How can one binder suit a surface that mixes oily side chains with charged ones? On this clan AA aspartic protease from Armatimonas, the site combines strands bearing aromatic, aliphatic and charged residues with an acidic loop. Burying the nonpolar groups helps only if the nearby charges keep water or find a partner.

Target: MRISGSVSALSAEVTLSLVLSAGNRRDVAFVVDTGFLGALALPEADLERLGWRVFGQTEATLADGSSCTTLVYEARVAWGEGVLRVAALAMGDRPLLGTALLEECHLGIDFTEGGTVQITPLTR

Starting nanobody: EVQLVESGGGLVQAGESLRLSCAASGSTLDFERSGWYRQPPGKQREGVAAIGRRGITKYAESVKGRFAISKANAKNTVYLQMNSLRPEDTAVYYCKVLYLIQDYWGQGTQVTVSS

Predicted starting complex, target first:
């Protein structure tokens, strides 16, 4: 498994293939955010259009240190040769990929315009 | 909701082996993290072994080299192979899995190791 992307305006982005509730796939660019401890975050309006079901609620810590309650969707992502089910938090104004999805992976980023972003598994 | 059923516990003599199983109800699920904990008589629950989504394992020092955690994702099952058992391994063993944002715990299975 290898997830690839590029740096644009110092933002490290990768494209994930989302598996929608109807079974079709949609490619979405995610900003890699090592300060976000969840798996995925997407704007609520985007999540409402993807057809995934609501799993529950959680508290999320905002950049100013405050917390808010947000909905958690049961997301489906093509990941390697399979499909993972991960939590997607309904928050923010752009899609984020966090450290829960990066667990047991190596993240490599060349911070220059057009630079390489690579997510590869660590060995067992 | 995920429900976990542990099995494989029992009474054994020191030096013998046991294999614990933790089966999750429902369809095939890919847990982010799975593990085994134990609560010895009169003591607090302690971590024993953990396995991540990609199979990386961690062990408590007291069980390294004797216990092995594994999983069969197609069967939604996590295993703990316990070799060279000692009386101090006597405890109720609990399985724990992380699915999405929620931890789920099993009911526990008793392991008793007599000298």
């Amino acid at each position: 498994m290898r997830i690839s992307g590029s740096v644009s305006a110092l933002s490290a982005e990768v494209t994930l293939s989302l598996v929608l509730s109807a079974g079709n796939r949609r490619d979405v660019a995610f900003v890699v955010d090592t300060g976000f401890l969840g798996a995925l975050a997407l704007p609520e309006a985007d999540l409402e259009r993807l057809g995934w079901r609501v799993f529950g609620q959680t508290e999320a810590t905002l950049a100013d240190g405050s917390s808010c309650t947000t909905l958690v969707y049961e997301a489906r992502v093509a990941w390697g040769e399979g499909v993972l089910r991960v939590a997607a938090l309904a928050m923010g104004d752009r899609p984020l990929l966090g450290t829960a999805l990066l667990e047991e992976c190596h993240l490599g980023i060349d911070f220059t315009e057009g630079g390489t972003v690579q997510i590869t598994p660590l060995t067992r | 909701e995920v429900q976990l059923v542990e099995s494989g516990g029992g009474l054994v003599q020191a030096g013998e082996s046991l294999r614990l199983s933790c089966a999750a109800s429902g369809s095939t699920l890919d847990f982010e993290r799975s593990g085994w904990y134990r609560q010895p008589p009169g003591k607090q629950r302690e971590g024993v072994a953990a396995i991540g989504r990609r199979g990386i394992t961690k062990y408590a020092e007291s069980v390294k080299g004797r216990f092995a955690i594994s999983k069969a994702n197609a069967k939604n099952t996590v295993y703990l192979q316990m070799n060279s058992l000692r009386p101090e391994d006597t405890a109720v063993y609990y399985c724990k899995v992380l699915y999405l944002i929620q931890d789920y715990w099993g009911q526990g299975t008793q392991v008793t190791v007599s000298s």

Numbering runs sequentially along each chain, not by an antibody scheme. Nothing here is measured: every structure and effect comes from a predictive model.

At the start, the binder's CDR2 lies against target L84 and E104, and its CDR3 covers the strands around target F55. Each candidate changes the binder and is compared with the current lead, initially this design.

Q: Is L100F likely to gain or lose affinity?

A: Likely to lose a great deal. Leucine in CDR3 nestles among target F55, E74, V86 and A87, whereas phenylalanine leaves the model unable to place the binder reliably. The rigid ring may fit this space poorly.

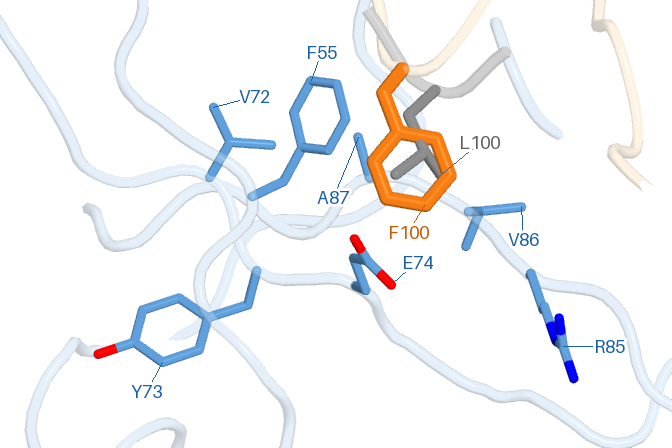
L100F, with the old side chain gray, the new one orange, and target residues including F55, E74, V86 and A87 blue. Throughout, dashed lines are the polar contacts of just the one model drawn; the discussion ignores those that don't recur across predictions.

Q: What is the expected effect of R53V on binding?

A: Expected to diminish it sharply. This CDR2 arginine rests against target L84, and its backbone hydrogen-bonds to E104. Valine yields no dependable complex, perhaps because it lacks arginine's reach.

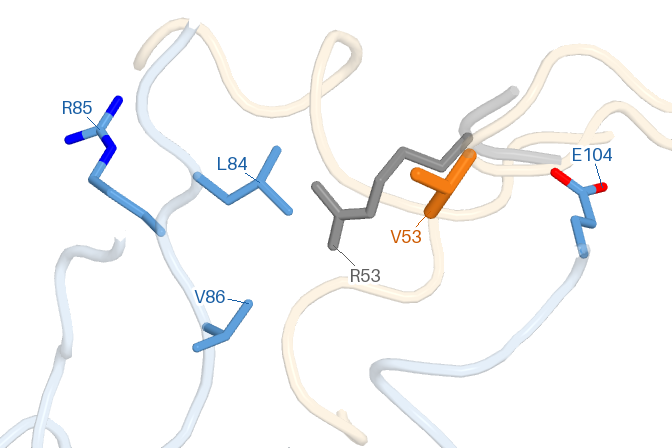
R53V laid onto the earlier design's pose, with target L84, R85, V86 and E104.

Q: Should L29F be avoided?

A: Not necessarily; it is predicted to be neutral. Either side chain at this CDR1 position only grazes target R85, so the lead stands.

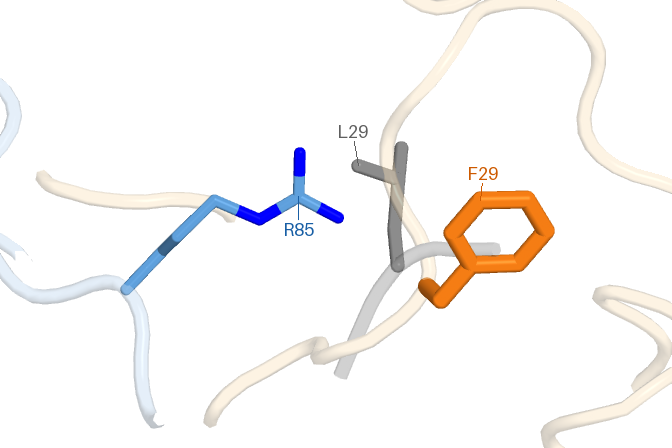
L29F beside target R85.

Q: Is Q102L likely to gain or lose affinity?

A: Likely to lose. The CDR3 glutamine lies against target F55. Leucine might seem a natural partner for that ring, yet its binding mode is uncertain, and the contacts do not say why.

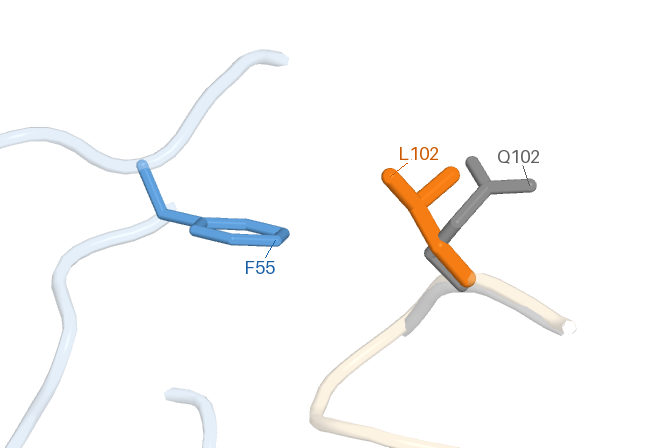
Q102L beside target F55.

Q: How is Y99I expected to affect binding?

A: Hardly at all. Isoleucine gives up the CDR3 tyrosine's contact with target F55 and hydrogen bond to E74. The binder shifts: R53 and L100 lose contacts, while T28 reaches target E74 and L29 meets E74 and V86, which may compensate. The change is not kept.

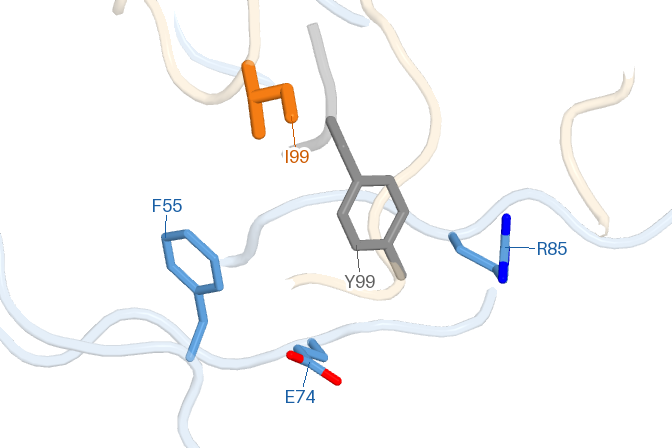
Y99I with target F55, E74 and R85.

Q: Should G52D be avoided?

A: Yes, predicted binding drops. This CDR2 glycine skims target E104, and with aspartate the placement becomes unreliable. Crowding or repulsion between the acids could be responsible.

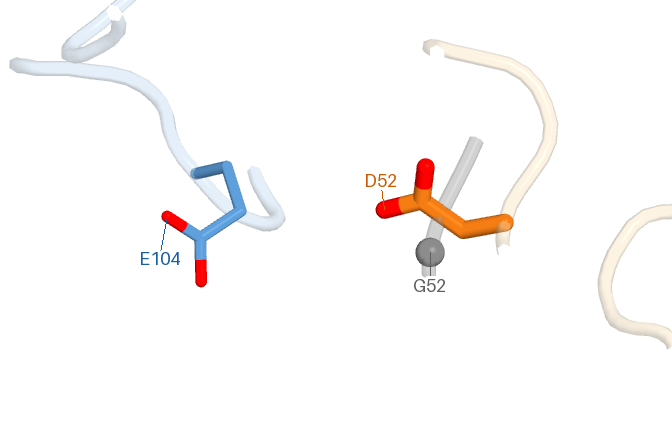
G52D beside target E104.

Q: Is Y104W likely to gain or lose affinity?

A: Likely to lose heavily. The binder's CDR3 tyrosine only brushes target F55, yet tryptophan leaves no trustworthy pose. So light a contact does not explain the loss.

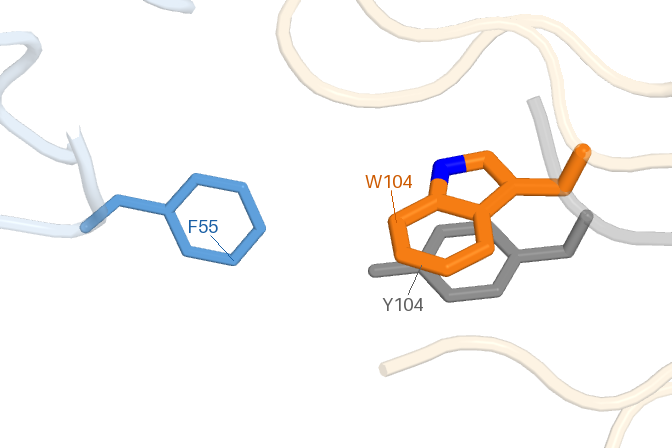
Y104W beside target F55.

Q: What effect is expected from T28Y?

A: Essentially none. Threonine in CDR1 just reaches target R85, while tyrosine finds no lasting partner, and binder R54 slips off target W79. The starting design remains the lead.

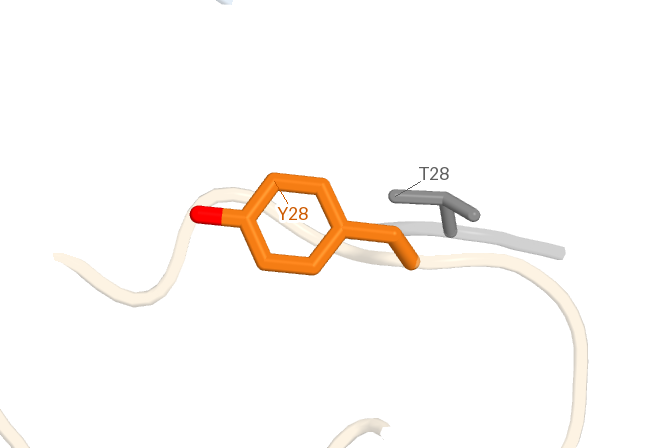
T28Y, with no target residue close enough to draw.

Q: Should R54Y be avoided?

A: No, it boosts predicted binding and becomes the current lead. The CDR2 arginine lies against target W79, E104 and C105. Tyrosine stays with E104 and C105, adds M1 and P121, and hydrogen-bonds to W79. The backbone bond to E104 survives, though one to R124 goes. A ring with a polar tip seems to suit this largely nonpolar recess.

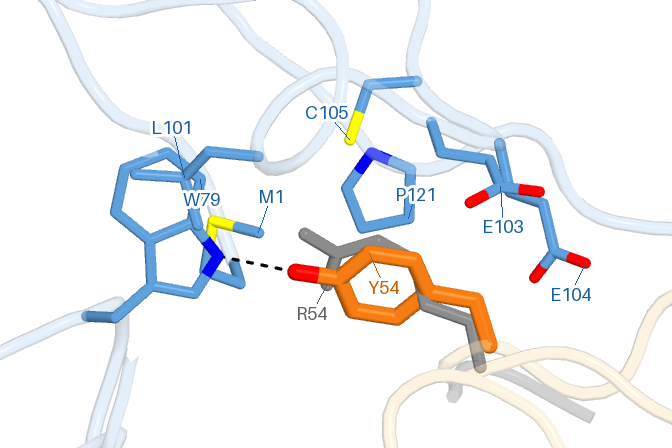
R54Y with target residues including M1, W79, E104, C105 and P121.

Q: Is I101T likely to gain or lose affinity?

A: Likely to lose. Isoleucine in CDR3 sits against target F55 and V72. Threonine merely grazes T58 and A87, and binder Q102 also leaves F55. The smaller, polar side chain probably covers this oily patch less well.

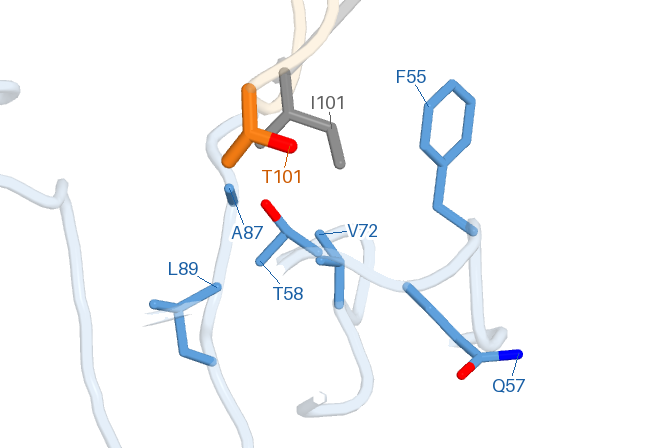
I101T with target residues including F55, T58, V72 and A87.

Q: What is L29K expected to do to binding?

A: Enhance it, so it joins R54Y in the lead. Where leucine skims target R85, lysine hydrogen-bonds to the backbone of V83, and neighboring binder D30 now lies against R85 and bonds to its backbone. These links apparently outweigh binder Y99 and I101 losing contact with target F55.

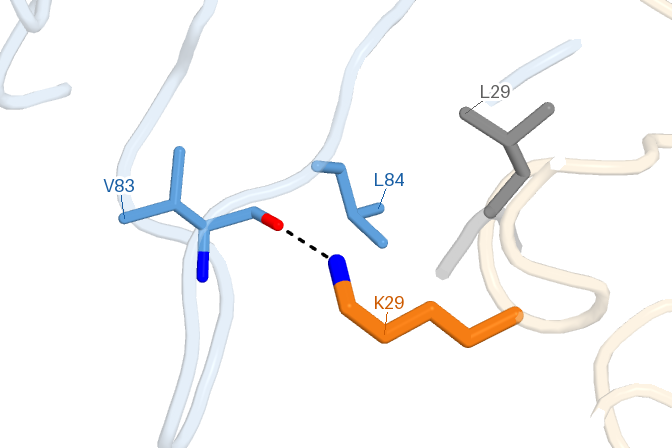
L29K, with the old binder laid onto the new pose, beside target V83 and L84.

Q: Should E32A be avoided?

A: No, predicted binding improves, and the change is carried forward. The CDR1 glutamate brushes target A100 and E103, while alanine makes no persistent contact. Binder Y99 and I101 regain target F55, though Y54 and I56 let go of T123. Removing an acid near E103 may ease repulsion.

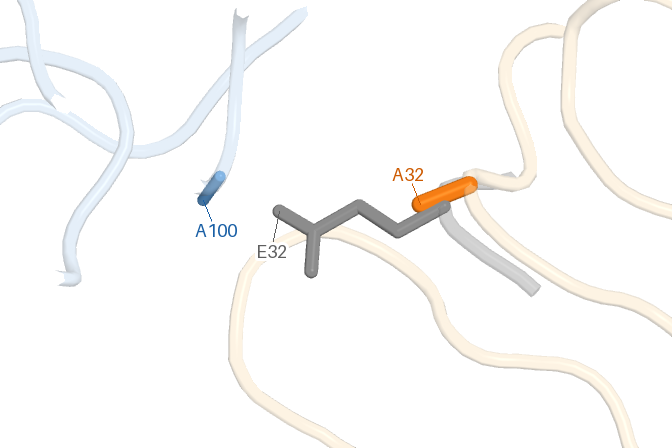
E32A beside target A100.

Q: Is L100A likely to gain or lose affinity?

A: Likely to lose greatly. Without leucine among target F55, E74, V86 and A87, the model finds no convincing arrangement. Alanine presumably leaves the space underfilled.

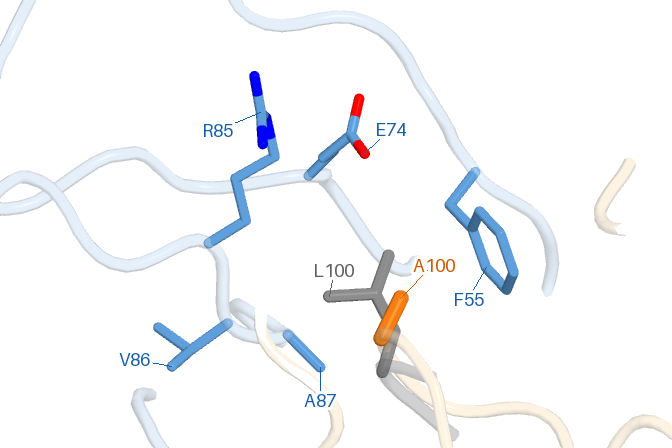
L100A laid onto the earlier design's pose, with target F55, E74, R85, V86 and A87.

Q: What effect on binding is expected from Y99E?

A: A steep decline. Glutamate forms a salt bridge with target R85 but gives up tyrosine's contacts with F55 and E74. Binder D30 loses its hold on R85, despite added contacts from I56 and L100. Since isoleucine is tolerated in the starting design, the trouble may be a negative charge near target E74.

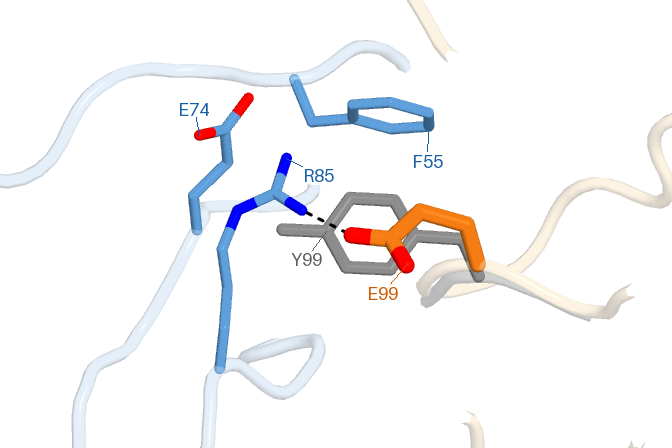
Y99E with target F55, E74 and R85.

Q: Should D30K be avoided?

A: Yes, binding is predicted to weaken. The CDR1 aspartate rests against target L84 and R85 and hydrogen-bonds to the R85 backbone. Lysine holds none of this, and binder K29 ends up near R85, probably adding repulsion.

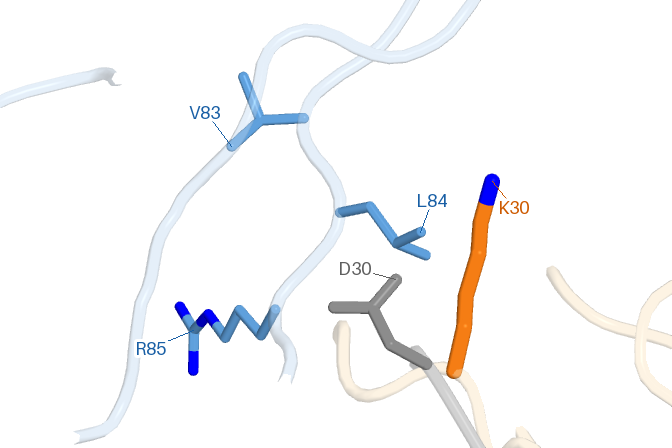
D30K with target V83, L84 and R85.

Q: Is G55R likely to gain or lose affinity?

A: Likely neither, so the lead stays. Like glycine, arginine at this CDR2 position only grazes target E104, and no salt bridge appears.

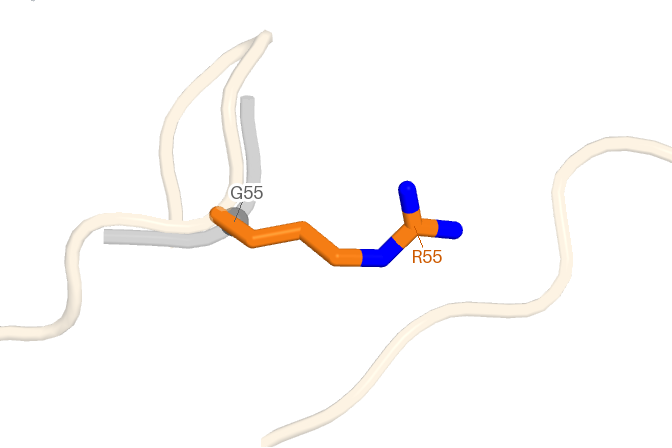
G55R, with no target residue close enough to draw.

Q: How is L100Y expected to affect binding?

A: It should diminish it greatly. Tyrosine keeps leucine's target neighbors and adds R85, but binder Y99 loses its hydrogen bond to E74. As with phenylalanine, the ring may be too bulky: touching more residues need not mean fitting better.

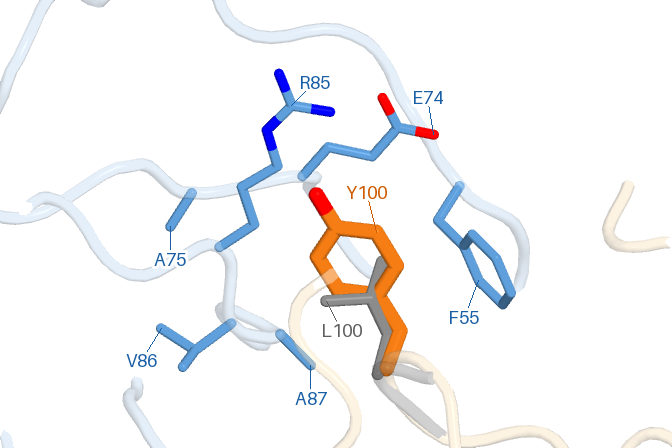
L100Y with target residues including F55, E74, R85, V86 and A87.

Q: Should Y104P be avoided?

A: Yes, predicted binding falls sharply. Proline loses tyrosine's light touch on target F55, while binder Y99 and L100 lose their links to E74, and I101 leaves V72. Together with the tryptophan result, this suggests that the tyrosine supports CDR3's shape.

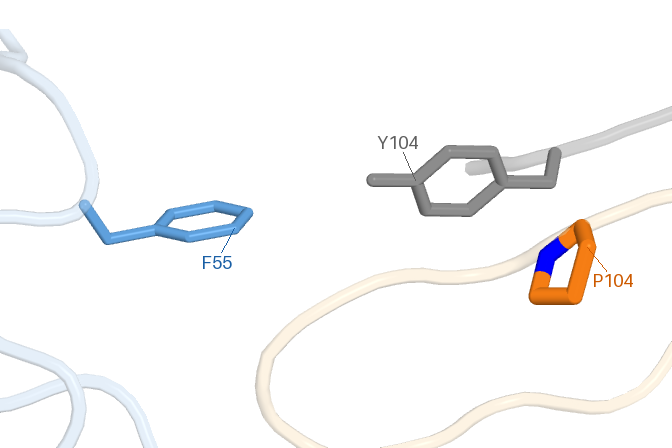
Y104P beside target F55.

The best design overall carries L29K/E32A/R54Y. It is predicted to bind far better than the start, with a confidently modelled interface.

Final nanobody: EVQLVESGGGLVQAGESLRLSCAASGSTKDFARSGWYRQPPGKQREGVAAIGRYGITKYAESVKGRFAISKANAKNTVYLQMNSLRPEDTAVYYCKVLYLIQDYWGQGTQVTVSS

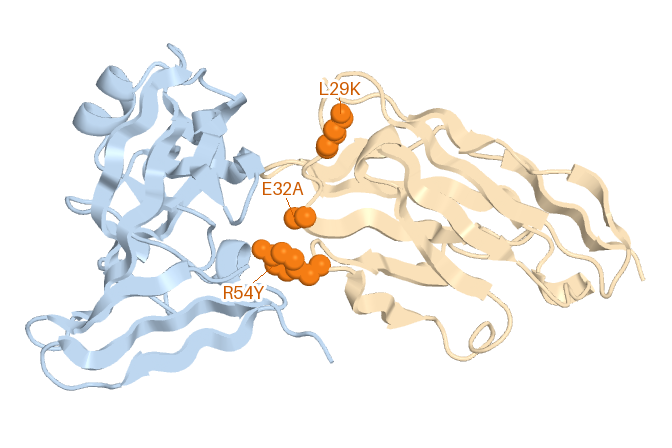
The final complex, with the target pale blue, the binder pale orange and the side chains that differ from the start as orange spheres.

On the target strands around F55, V72, V86 and A87, the predictions favor closely fitted aliphatic side chains: leucine at binder position 100 and isoleucine at 101. Binder Q102 and Y104 are best retained, and Y99 bridges target F55, E74 and R85, though isoleucine fares similarly in a shifted pose.

Near the target's acidic loop, they favor tyrosine at binder 54, reaching M1, W79, C105 and P121, with arginine at 53 against L84, glycine at 52 and alanine at 32. Binder R33 forms a salt bridge with target E103 and I56 contacts E104 and L122, but neither is varied here. Along target V83 to R85, lysine at binder 29 and aspartate at 30 are preferred, both bonding to the target's backbone.

The predictions argue against rings or alanine at binder 100, threonine at 101, valine at 53, lysine at 30, and acids at 32, 52 or 99, where the target presents glutamates of its own.